# Designing a minibinder against a Mycobacteriales DUF222 protein

The target was a DUF222 domain-containing protein from Mycobacteriales, possibly just one domain of it.

Target sequence: MNDALDAWEPIAIEVLMDTAKKYNGFVTYTELSNAVQTRSGIGHKGLLTNWIGGLLQRVIYHCRDHGIPHLSALCVTADGTVGTGYSNVPLLIGDVESMSPEQLNDHAAQMRLECYRHFGAELPPGGGEPTLTPKAKSAQEWKRAQAKLAEPPKLCPVHFITLPATGVCDECH

Starting binder: SKTVEELRFAVDMAAEIYGSEFNPPLATEIFEQLYEENKHDPEKMAALRQMERDMIRKAKAREAAQ

The two are predicted to dock like this:
């Protein structure tokens, strides 16, 4: 396994650097897995879940050691989110130790922008902004909309019934 | 050879990687490979069967919510 990771690591870094050259570019775990195996000629017969986390951890240490933005932010799930393959980055750079999934993905969006700026992507006027992937953005908007609908209703302090939009209880005078 | 804990981590990683695309047929396909790799270890097979039941239940709930 370590011999395969040694061969895959430089290829993963190259793939992710190339990805960073396009504003809002990203790759999935599956795409990165296929690329490193194809380009190295070294395949792994087991599930990619057995080794892809270790590969991304090596990418994290490479970026730390070379003082470059964390390329691991560019590798996302099928839903366009980051997870355990990225979650050590905030800890390593001295940010908050514990993050919700939404916080982690906002952190990764900022890191992707730093990657685009560093690796020479063609940027929009103003230098770009942190952006969630399309799927992750849609999912976050859905969750926020559902949370707003679940807010408790406003109640009359006297009759404990739901107040209408007027704010005037039907049972009060 | 993987421990039960290492198998659980691999299953959890699969669910994370595939996200909302993790449907019951994909879960079955992944677990068939894990069963073949561990078929001679009764403890691991029992753990994998429970993991599969849990993952299929979650995948069906996700499909029903879509």
């Amino acid at each position: 396994m370590n011999d395969a990771l040694d061969a895959w690591e430089p290829i993963a870094i190259e793939v992710l650097m190339d990805t960073a050259k396009k504003y809002n570019g990203f790759v999935t775990y599956t795409e990165l897995s296929n690329a490193v195996q194809t380009r190295s000629g070294i395949g792994h017969k087991g599930l990619l879940t057995n080794w892809i986390g270790g590969l991304l951890q090596r990418v994290i240490y490479h970026c730390r050691d070379h003082g470059i933005p964390h390329l691991s932010a560019l590798c996302v799930t099928a839903d366009g989110t980051v997870g355990t393959g990225y979650s050590n980055v905030p800890l390593l750079i001295g940010d908050v130790e514990s993050m919700s999934p939404e916080q982690l993905n906002d952190h990764a969006a900022q890191m992707r922008l730093e990657c685009y700026r560093h690796f020479g992507a063609e940027l929009p006027p103003g230098g770009g902004e942190p952006t969630l992937t399309p799927k992750a953005k849609s999912a976050q908007e859905w969750k926020r909309a559902q949370a707003k609908l679940a807010e408790p209703p406003k109640l009359c302090p006297v009759h404990f019934i739901t107040l209408p939009a007027t704010g005037v209880c039907d049972e009060c005078h | 050879s993987k421990t039960v804990e290492e198998l659980r981590f691999a299953v959890d990683m699969a669910a994370e990687i595939y996200g909302s695309e993790f449907n019951p047929p994909l879960a079955t396909e992944i677990f068939e490979q894990l069963y073949e790799e561990n078929k001679h270890d009764p403890e691991k097979m029992a753990a994998l069967r429970q993991m599969e039941r849990d993952m299929i239940r979650k995948a069906k709930a996700r499909e029903a919510a879509q």

Every structure and binding effect described here was computed rather than measured.

## Trial 1: M13T+I17H+G19H

The predicted grip of the M13T+I17H+G19H variant neither tightened nor loosened. Binder Thr13 kept the methionine's contact with target Thr49, hydrogen-bonded to it and also reached Leu48. However, Ile17's contacts with target Tyr29, Leu48 and Ala78 disappeared, and neither histidine found a steady partner. The binder also docked differently, so this may have been an alternative fit of similar quality. The starting design remained the parent, the best design so far and the base for further changes.

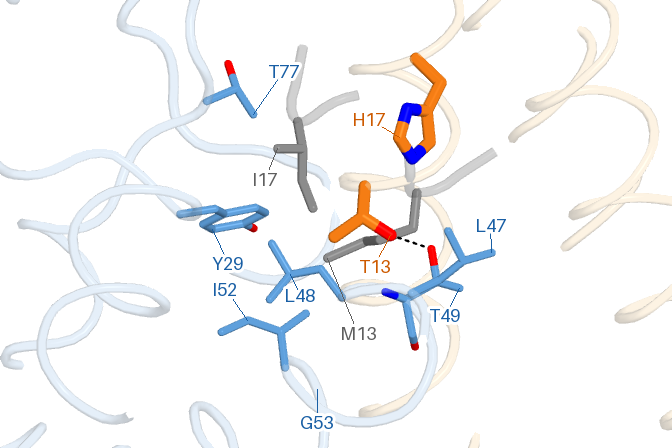
M13T and I17H near target Tyr29, Leu48 and Thr49, with old side chains gray, new ones orange and target residues blue. Only one of the repeated predictions is pictured each time, with dashes for its possible hydrogen bonds; the text follows the consensus of the predictions, so the two can differ.

## Trial 2: I17E

What I17E did, basically, was sharply reduce predicted binding. Binder Ile17, in the first helix, had rested against target Tyr29 and Leu48 while its backbone hydrogen-bonded to that of Ala78. With glutamate, the binder could not be placed reliably, probably because burying a charge against those greasy side chains is costly. The change was dropped.

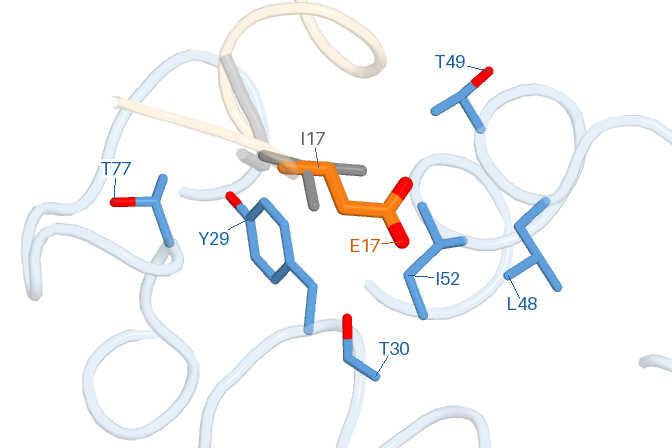
I17E beside target Tyr29, Leu48 and Ile52.

## Trial 3: I17V

Had I17V gone ahead, the parent would have been the better predicted binder, so Ile17 stayed. Valine is still hydrophobic and only one carbon smaller, yet no convincing complex emerged. This suggested that reaching target Tyr29 and Leu48 took length as well as greasiness.

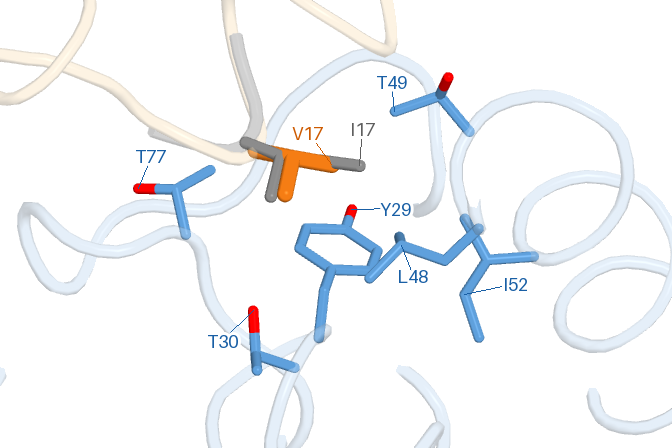
I17V with target Tyr29, Leu48 and Ile52.

## Trial 4: A10Q

In this model, A10Q appeared to leave the binder better at binding the target. Ala10, in the binder's first helix, had offered only a backbone hydrogen bond to target Thr49. Glutamine lay against Thr49 and hydrogen-bonded to both it and Asn50, so a longer side chain with an amide tip seemed to suit this polar patch. The variant became the parent.

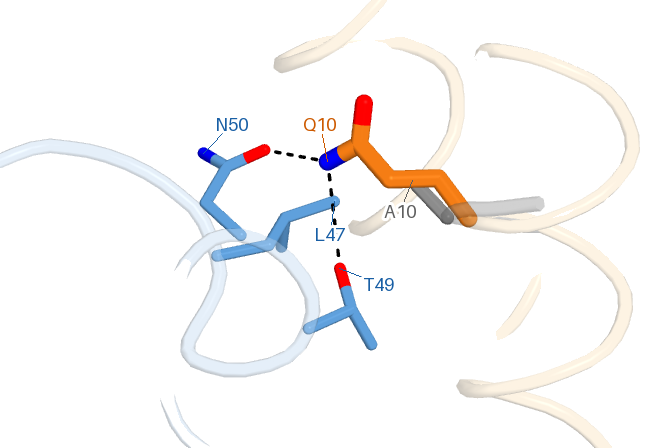
A10Q next to target Leu47, Thr49 and Asn50.

## Trial 5: A14N+I17L+E21R

The predicted outcome of A14N+I17L+E21R was a much less stable complex, with no dependable docking arrangement. In the parent, Ala14 had grazed target Thr49, Ile17 had sat against Tyr29 and Leu48, and Glu21 had formed a salt bridge with Lys135. Arginine might have repelled that lysine, or the helix changes might have spoiled the fit, but these effects could not be separated. The parent was kept.

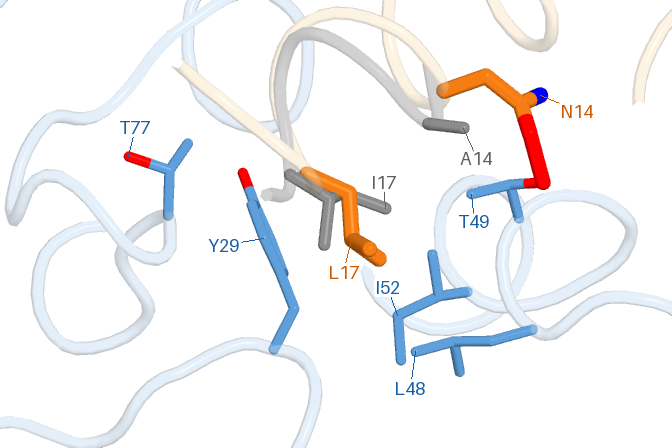
I17L and A14N near target Tyr29, Leu48 and Thr49.

## Trial 6: M13F

With the binder carrying M13F, its predicted affinity rose. Binder Met13 had leaned only on target Thr49, whereas phenylalanine also reached Tyr29, Ile52, Gly53 and Thr84. One helical turn away, binder Phe9 gained a contact with target Thr84. The broad, rigid ring probably filled this surface better than flexible methionine. M13F joined A10Q in the parent.

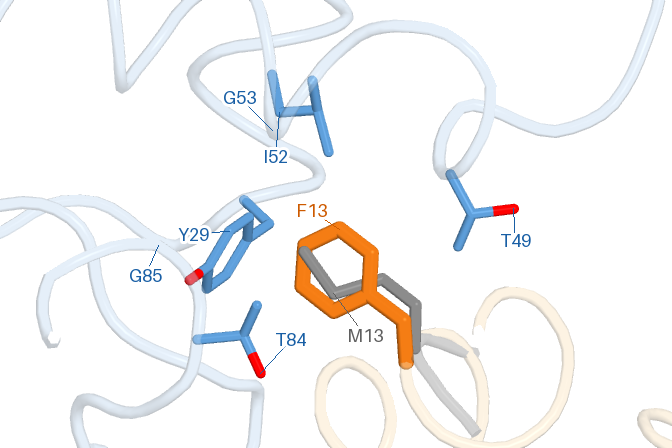
M13F among target Tyr29, Thr49, Ile52, Gly53 and Thr84.

## Trial 7: K2Y

The modelled grip of the K2Y variant loosened. Lys2, in the loop at the binder's N terminus, had hydrogen-bonded to target Asn50, which tyrosine only skimmed. The stiffer side chain presumably could not aim its polar tip as lysine had. Lys2 was retained.

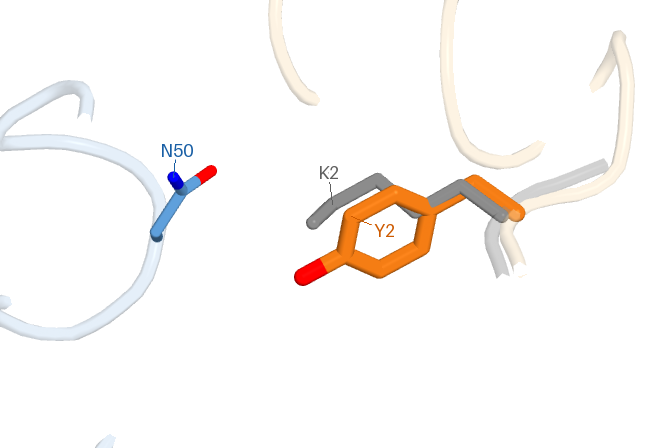
K2Y beside target Asn50.

## Trial 8: S20H

What S20H did, basically, was leave predicted binding as it was. Ser20, in the binder loop after the first helix, had hydrogen-bonded to target Asp79 through both backbone and side chain. Histidine preserved those bonds and added some packing, which suggested that the bonds mattered more than the bulk. The parent kept serine.

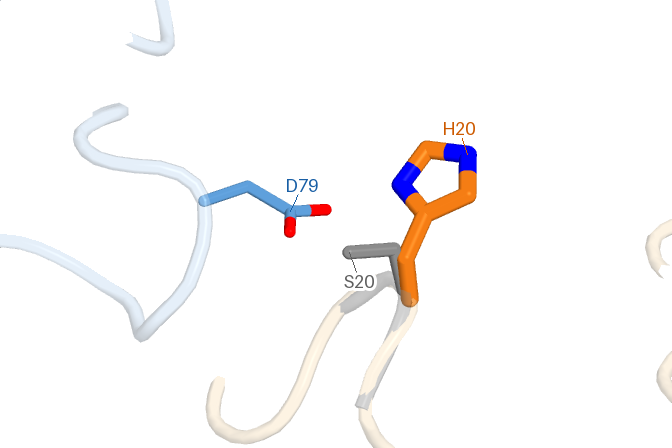
S20H beside target Asp79.

## Trial 9: E16L

Had E16L been adopted, the parent would have been by far the better predicted binder. Binder Glu16 had lain across target Gly83 and Thr84, hydrogen-bonding to the threonine's backbone and side chain. Leucine's side chain can make neither bond, a likely reason why the variant found no trustworthy position on the target. Glu16 stayed.

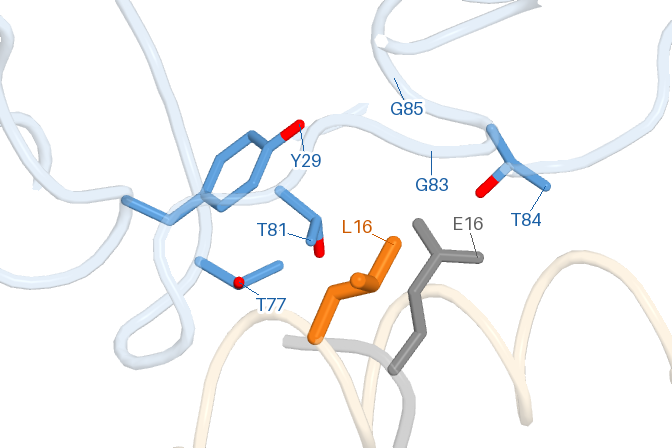
E16L near target Gly83, Thr84 and Gly85.

## Trial 10: E37K

In this model, E37K appeared to leave the binder no better or worse at binding. Glu37, in the binder's second helix, had only brushed target Gly46 and Asn50, and lysine made no lasting contact. The position seemed too peripheral for a charge reversal to matter, and the change was not kept.

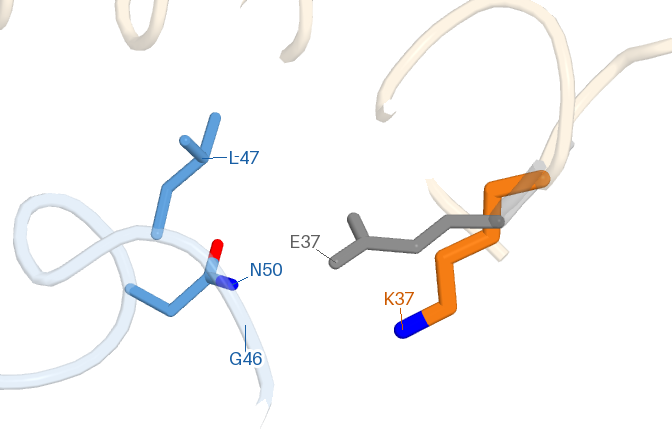
E37K near target Gly46, Leu47 and Asn50.

## Trial 11: E37A

The computed outcome of E37A was a complex about as stable as before. Alanine gave up the faint contacts with target Gly46 and Asn50, further evidence that binder Glu37 contributed little. The parent stood.

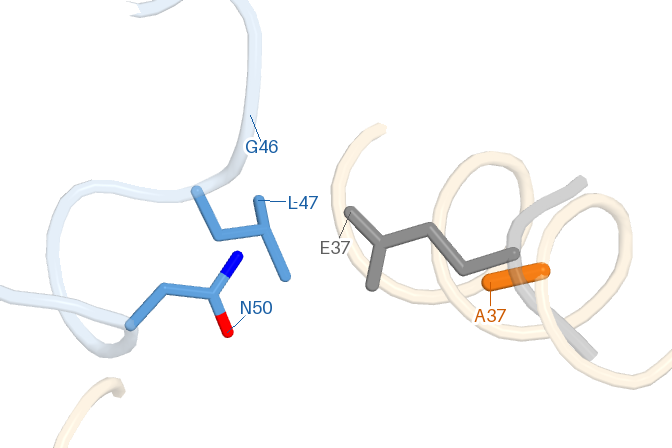
E37A with target Gly46, Leu47 and Asn50.

## Trial 12: F13D+I17E+Y18L

With the binder carrying F13D+I17E+Y18L, its predicted affinity fell steeply, and no credible complex was found. Acidic residues replaced binder Phe13 and Ile17, both of which had pressed against target Tyr29, while Tyr18 had made only glancing contacts. I17E had been very damaging alone in an earlier parent and might have sufficed here, although losing the Phe13 ring plausibly added to the harm. All three changes were discarded.

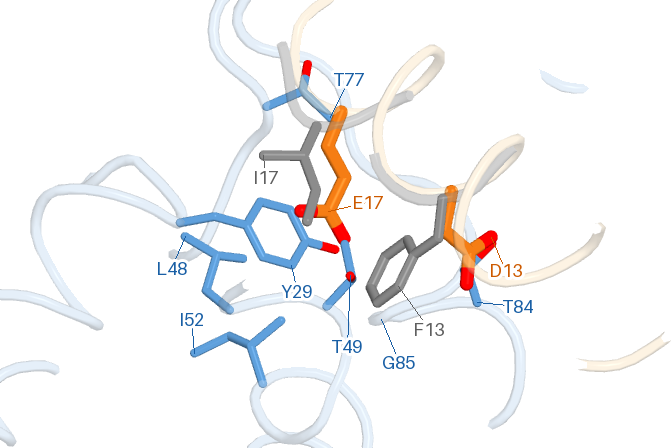
F13D and I17E laid onto the parent's pose, near target Tyr29, Ile52 and Thr84.

## Trial 13: Q33F

Had Q33F gone ahead, it would roughly have matched the parent in predicted binding. Gln33, in the binder's second helix, had rested on target Gly46 and Leu47, while phenylalanine met only Leu47. A larger hydrophobic group apparently offered no net gain there, so glutamine remained.

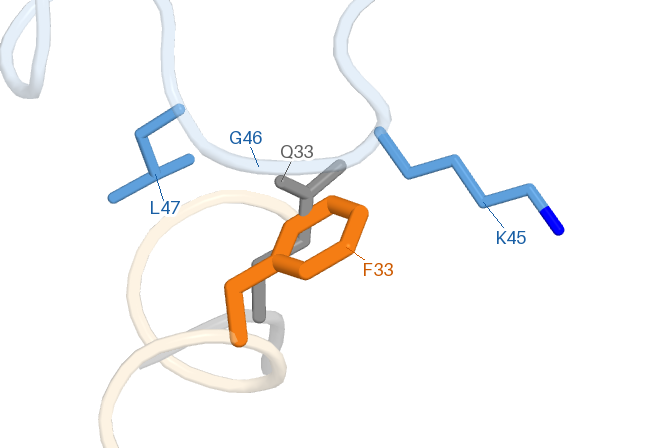
Q33F beside target Lys45, Gly46 and Leu47.

## Trial 14: E21D+F22L+N23T

What E21D+F22L+N23T did, basically, was boost predicted binding. In the binder's loop, Asp21 kept the contact with target Ala78 but lost the salt bridge to Lys135. Positions 22 and 23 had no steady target contact before or after. The contacts therefore did not explain the gain, and no single change could take the credit. All three passed into the parent.

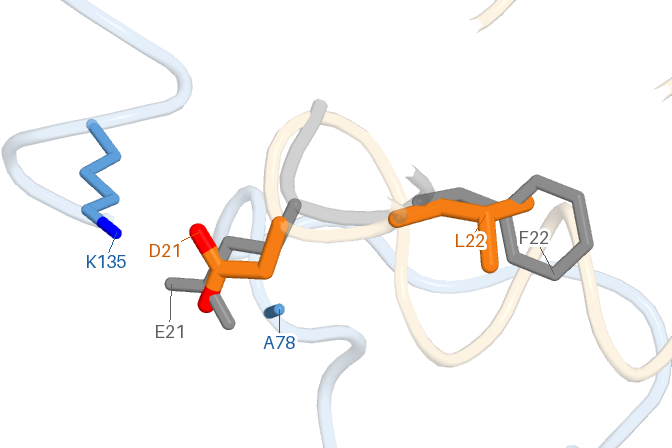
E21D and F22L with target Ala78 and Lys135.

## Trial 15: Y18F

The predicted grip of the Y18F variant was about the same as the parent's. Binder Tyr18 had lightly touched target Thr30, Leu48 and Ala78. Phenylalanine no longer grazed Leu48, but binder Ile17 now settled against it. The hydroxyl looked dispensable, though with nothing gained the parent kept Tyr18.

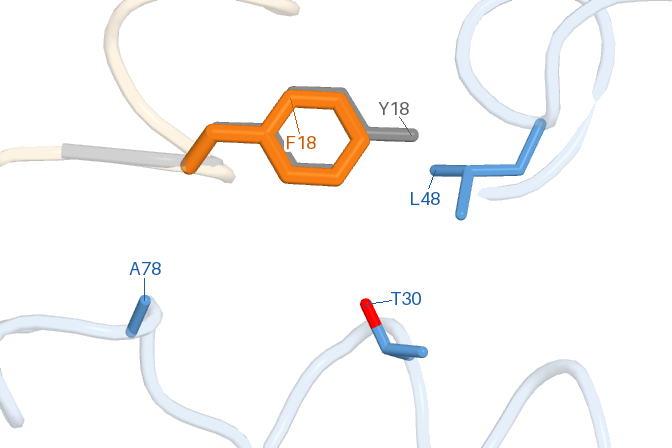
Y18F near target Thr30, Leu48 and Ala78.

## Trial 16: I17L+Y18F+E37P

In this model, I17L+Y18F+E37P appeared to leave the binder worse at binding. The contacts gave little clue why: binder Leu17 still met target Tyr29, kept the backbone bond to Ala78 and added Leu48, while positions 18 and 37 lost only faint contacts. Since Y18F alone had been neutral, suspicion fell on leucine's different branching or on proline disrupting the second helix, but neither was tested alone. The parent was retained.

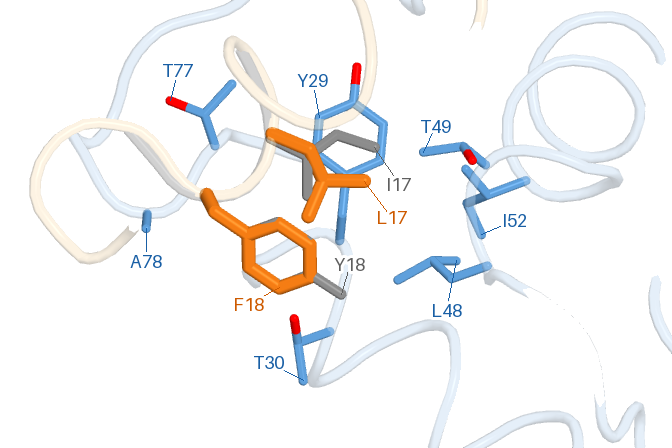
I17L and Y18F near target Tyr29, Thr30, Leu48 and Ala78.

## The final design

The best design came from trial 14 and carried A10Q+M13F+E21D+F22L+N23T. It was predicted to bind far better than the starting design, with a confidently modelled interface.

Final binder: SKTVEELRFQVDFAAEIYGSDLTPPLATEIFEQLYEENKHDPEKMAALRQMERDMIRKAKAREAAQ

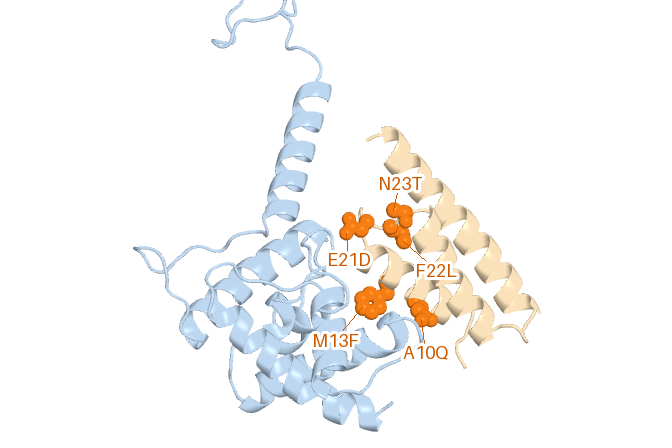
The whole final complex, with the target pale blue, the binder pale orange and the side chains that differ from the start as orange spheres.

## What this target wants from a binder

The predictions favored an interface built around the binder's first helix. Its hydrophobic center was an aromatic ring at position 13, against target Tyr29, Thr49, Ile52, Gly53 and Thr84, with isoleucine at 17 also on Tyr29. Hydrogen-bonding side chains flanked it: Gln10 for target Thr49 and Asn50, and Glu16 for Thr84.

In the binder's loops, the predictions favored lysine at 2 for target Asn50, accepted serine or histidine at 20 for Asp79, and preferred Asp21, Leu22 and Thr23 as a set. The second helix covered target Leu47 with Ile30, Gln33 and Leu34. Binder positions 18 and 33 tolerated phenylalanine, and 37 tolerated lysine or alanine.

The changes to avoid, on these predictions, were a negative charge or a shorter side chain at 17, leucine at 16 and tyrosine at 2. Aspartate at 13, asparagine at 14, leucine at 17, arginine at 21 and proline at 37 also warranted caution, though they were seen only in combinations.